Student: The target is a YfbU family protein from Parabacteroides goldsteinii.

Target sequence: MANKTYIYNSNVNIMEDIITLTAKERLSYALQLRILEKLSPDDDTLKNLKTAIEEGYTIHYQDLFEILSNELSLEDCRFVLDVLEMYRGLIFSALQINETDIVNKVKFRGFDFNDNLEARMASYARYFVFDLRRYDEIKTNSNGDFSSHMIMQNKYQRMLSIWKEYEYMVRYHLSKEQIESILNA

Starting minibinder: MDYFRDPYYDGFSREEQEEFFYLLLQLYRRARDEGNAAWEAAFYREAVRFLRETGMEEYRDLLAE

Co-folded model of the target and the binder:
Amino acid sequence: MANKTYIYNSNVNIMEDIITLTAKERLSYALQLRILEKLSPDDDTLKNLKTAIEEGYTIHYQDLFEILSNELSLEDCRFVLDVLEMYRGLIFSALQINETDIVNKVKFRGFDFNDNLEARMASYARYFVFDLRRYDEIKTNSNGDFSSHMIMQNKYQRMLSIWKEYEYMVRYHLSKEQIESILNA
Amino acid sequence: MDYFRDPYYDGFSREEQEEFFYLLLQLYRRARDEGNAAWEAAFYREAVRFLRETGMEEYRDLLAE
């Protein structure tokens, strides 16, 4: 079952199917939309949304949220960051071993853009690496677009389960056998 | 926990921070000496950020050597 619209609505209560607005919220949004309309006078979407809020056309209140993607949960964000840190550990270890085939085996492949959740995970990984400019070694040792073309969640979870059993600094000084154990999880 | 900082640095003891920095320094120097510009740039930036975030700026001069 993949109907995620109402479960993953942004900062709105995900158990609610109906968007309601207080009078103060309507006033705030209407005034902000008047400003946006002046900044983008040819955008009919802004005009129509402004009218719906000002006139109280309740069925259209959900249109305020068209600019928002569903949230990526804190748990899913943590999972992506754990995967990135694991690949840092793998890459640092592989470079210390200094064998080309091992470095190639630890290229970060990303997530599956054809899966709704993994597409969000891939986008978050790209945001963290390319926009926040973290994990430059993963950027350097990756497939470039972070698109694995296959579901990776269960594989990465098995890899993390092995990698996290090591002491903190061992995670960055893995032997060839330890790297292969993680990769073959 | 602060996910906009490196999530693993907060768990390092000072000794682990030094060990981690010397690992970054080793990888940086190897890339520089081998003329691998992509790895050199990556490890330089990560080392500088690590020193700033951990408060280890006294180690900065080692990157210039």

Every structure and outcome here reflects a computed view of the interface, not a laboratory measurement.

What happens with R to E at binder position 5 and E to K at 46?

Tutor: This mutant is expected to reduce affinity. E5 gains salt bridges to target R88 and R134. K46 pairs with target E137, but puts a positive charge beside R88, the old glutamate's partner. That repulsion may outweigh the gains. The starting design remains the template, the best so far.

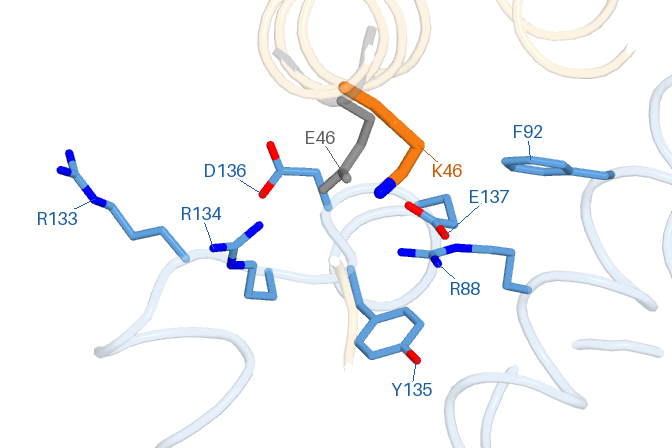
E to K at 46 near target R88, D136 and E137, with the old side chain gray, the new orange and target residues blue. In every panel, a dashed line is a polar contact in that particular model; the text counts only contacts that most of the models share.

Student: What about R to Q at 30 with A to V at 42?

Tutor: The pair is predicted to stabilize the complex, and both substitutions enter the template. Q30, in helix 2, keeps arginine's hydrogen bond to the backbone of target L95. In helix 3, the larger V42 reaches target E137 as well as D136, plausibly improving the fit. Binder L27 also gains contact with target L95, and binder E34 with target N98.

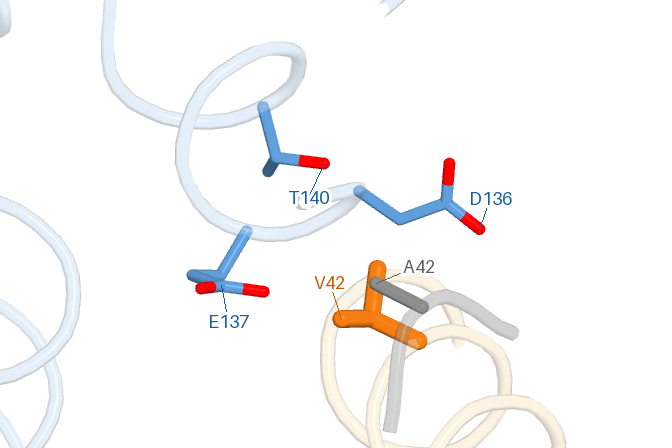
A to V at 42, with target D136, E137 and T140.

Student: And L to R at 27 with E to A at 34?

Tutor: Affinity is expected to fall sharply. L27 lies against target F92, L95 and Q96. Arginine makes hydrogen bonds, including to target Q96 and H173, but gives up nonpolar packing that probably matters more. A34 also loses the bond to target N98.

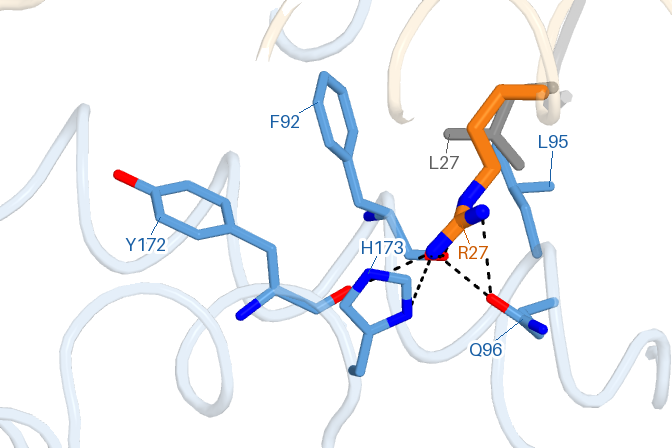
L to R at 27, among target F92, L95, Q96 and H173.

Student: How do E to K at 19 and Q to L at 30 fare?

Tutor: They are predicted to destabilize the complex. K19 only grazes target M169, where glutamate rests, and leucine's side chain cannot hydrogen-bond to the backbone of target L95. Either loss could be responsible.

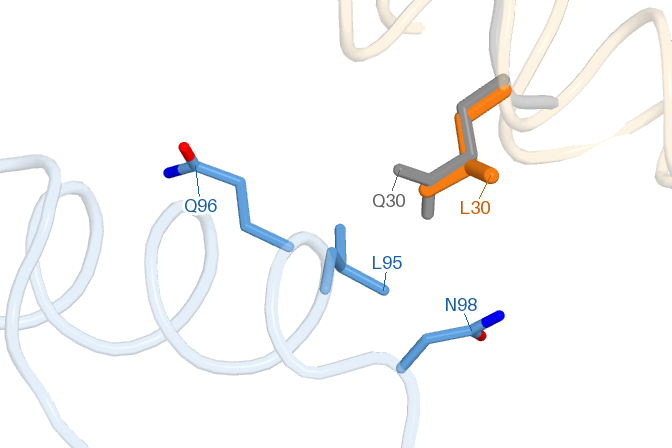
Q to L at 30, beside target L95, Q96 and N98.

Student: What follows from F to L at 20 and R to K at 45?

Tutor: A large reduction in affinity is expected. F20 contacts target F92 and Y172; leucine keeps Y172 and picks up M169, but loses F92. Lysine, though still positive, loses the salt bridge to target D136. Shape and reach may count even in conservative substitutions.

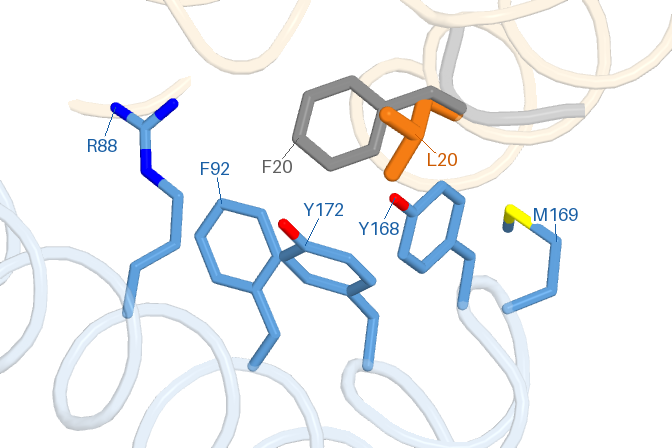
F to L at 20, with target F92, M169 and Y172.

Student: Take D to E at 6 and E to Q at 46.

Tutor: These are expected to enhance affinity, so the template adopts both. Loop residue D6 has no stable partner, whereas the longer E6 forms a salt bridge with target R88 and a hydrogen bond to the target's Y135 backbone. Q46 trades its R88 bridge for a hydrogen bond to target E137. A neutral amide may suit that acidic neighborhood while E6 takes over R88.

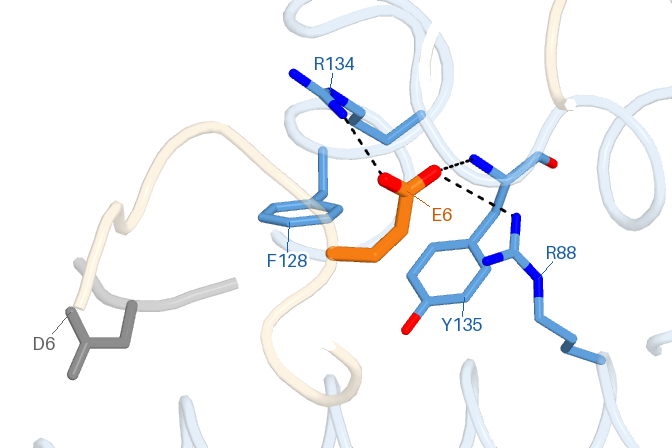
D to E at 6 near target R88, R134 and Y135, with the old binder overlaid on the new pose.

Student: What about Y to H at 8 and Y to W at 9, in helix 1?

Tutor: The prediction is a less stable complex. H8 still touches target E85 but loses tyrosine's hydrogen bonds to target D82 and Y168. Either residue at 9 merely brushes target R88, making position 8 the likelier cause.

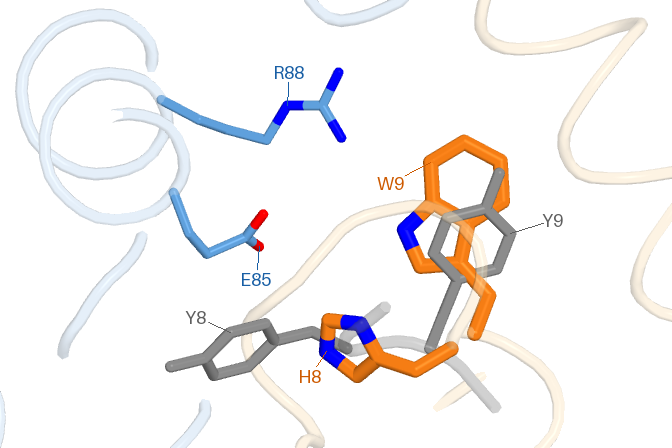
Y to H at 8 and Y to W at 9 near target E85 and R88, with the old binder overlaid on the new pose.

Student: And Y to W at 8 with E to D at 53?

Tutor: This mutant is predicted to destabilize the complex greatly. W8 lies against target E85 and W163, without tyrosine's hydrogen bonds. D53 retains the salt bridge to target R134, so suspicion falls mainly on the bulky tryptophan.

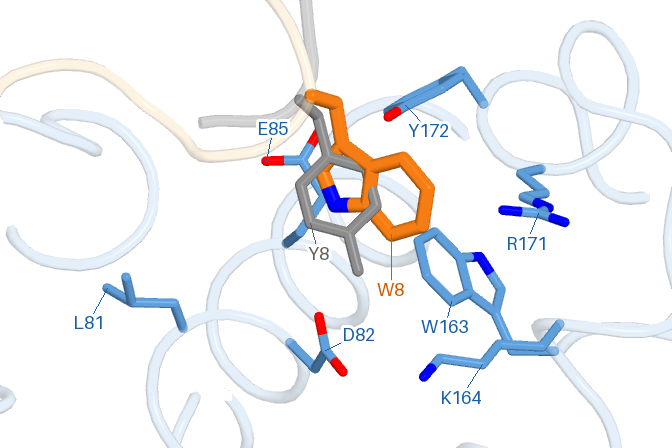
Y to W at 8, among target D82, E85 and W163.

Student: What do F to R at 12 and E to P at 34 do?

Tutor: Predicted affinity is essentially unchanged, and the template stays. R12 keeps the loop's contact with target Y168, although near the positive R171. P34 loses the hydrogen bond to target N98, and binder Y8 loses its bond to target D82. The contacts don't explain why this is tolerated.

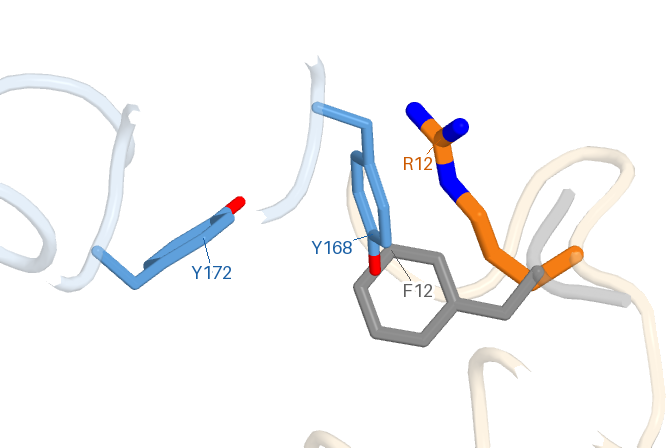
F to R at 12, beside target Y168 and Y172.

Student: How about F to Y at 4 with E to F at 19?

Tutor: Together they are expected to reduce affinity. F4 rests on target L132 and hydrogen-bonds through its backbone to target R134; Y4 holds neither. F19 adds contact with target Y168, apparently without making up for the loosened loop.

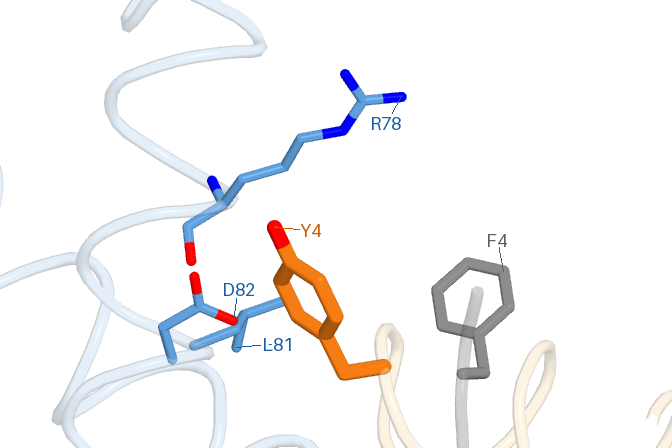
F to Y at 4 near target R78, L81 and D82, with the old binder overlaid on the new pose.

Student: And E to Q at 19 with E to M at 53?

Tutor: Destabilization is predicted. Q19 has little contact with target M169, and uncharged M53 cannot form the salt bridge to target R134. Binder E6 also loses hold of target Y135, which may add to the cost.

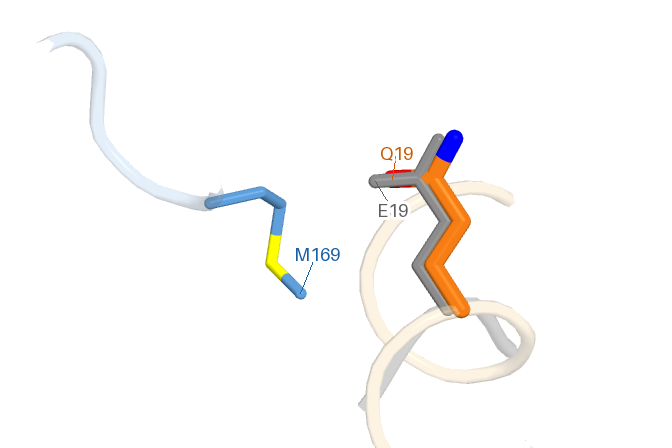
E to Q at 19, beside target M169.

Student: What about Y to F at 8, with Q back to E at 46?

Tutor: That combination is expected to reduce affinity. F8 still sits against target D82 and E85 but lacks the hydroxyl that bonds to D82. E46 regains target R88, yet brings negative charge close to target D136 and E137. Both substitutions may contribute.

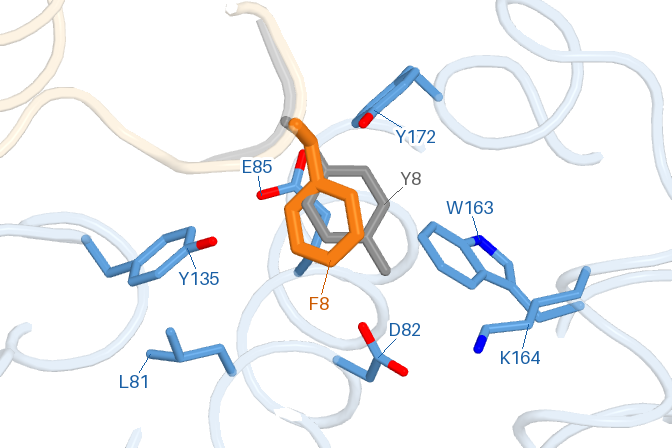
Y to F at 8, with target L81, D82 and E85.

Student: Consider R to W at 49 and E to Q at 53.

Tutor: They are predicted to destabilize the complex. W49 removes a positive charge beside target R134 but sacrifices a hydrogen bond to the target's R133 backbone. Q53 loses the R134 salt bridge, as methionine does, suggesting that the negative charge is useful.

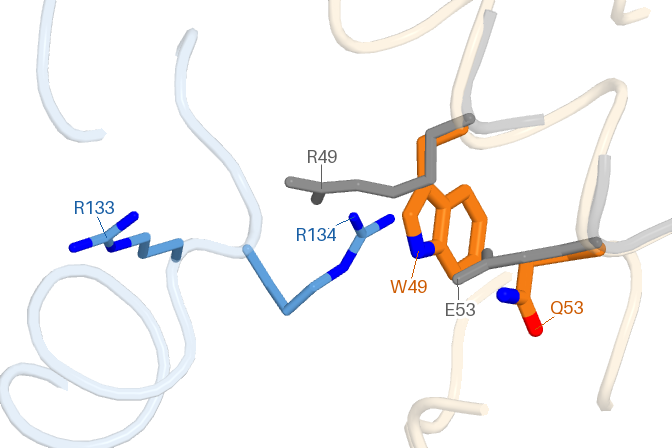
R to W at 49 and E to Q at 53, with target R133 and R134.

Student: What comes of E to I at 16 and Q to L at 30?

Tutor: Reduced affinity is expected. I16 keeps target Y168 but loses M169. L30 again forfeits the bond to the backbone of target L95, hinting that this position needs a hydrogen-bond donor, though leucine never appears alone.

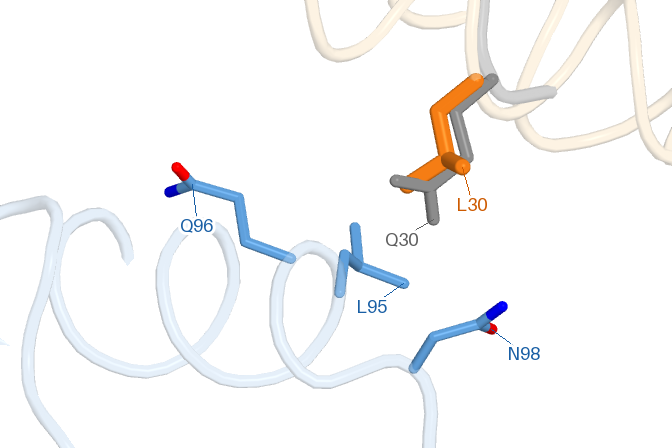
Q to L at 30, near target L95, Q96 and N98.

Student: And D to S at 2 with E to Q at 34?

Tutor: This mutant is predicted to stabilize the complex and becomes the template. Neither residue at 2 engages the target consistently, and Q34 keeps the hydrogen bond to target N98. Binder Y8 gains contact with target W163, while binder E6 loses its bond to target Y135. These shifts offer no clear explanation.

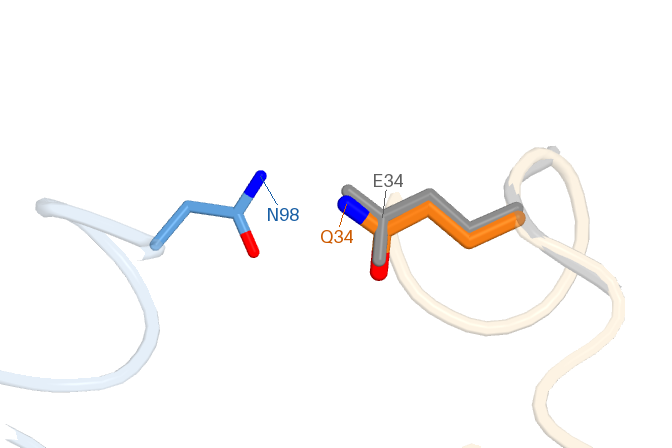
E to Q at 34, beside target N98.

Student: Which design is best overall?

Tutor: That latest template, which is expected to enhance affinity greatly over the start. It carries S2, E6, Q30, Q34, V42 and Q46.

Final sequence: MSYFREPYYDGFSREEQEEFFYLLLQLYRQARDQGNAAWEAVFYRQAVRFLRETGMEEYRDLLAE

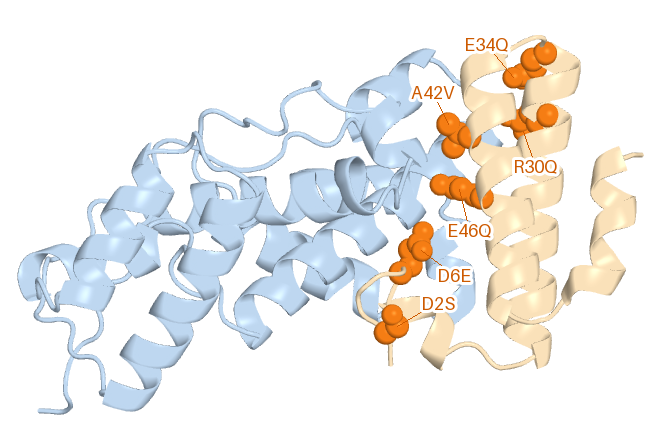
The final complex, with the target pale blue, the binder pale orange and side chains differing from the start as orange spheres.

Student: So what does this target want from a binder?

Tutor: Since the substitutions come in pairs, individual preferences are inferences. The predictions favor a hydrophobic center, with binder F20, L23, L24, L27, W39 and F43 covering the patch around target F92 and L95, and V42 nearby.

Around it, they favor glutamates at 6 and 53 for target R88 and R134, arginine at 45 for target D136, and glutamines at 30, 34 and 46 for the target's L95 backbone, N98 and E137. They also favor keeping binder F4 against target L132 and binder Y8 against target D82 and E85.

They argue against arginine at 27, leucine at 20 or 30, other rings at 8, either charge at 46, and replacing glutamate at 19 or 53.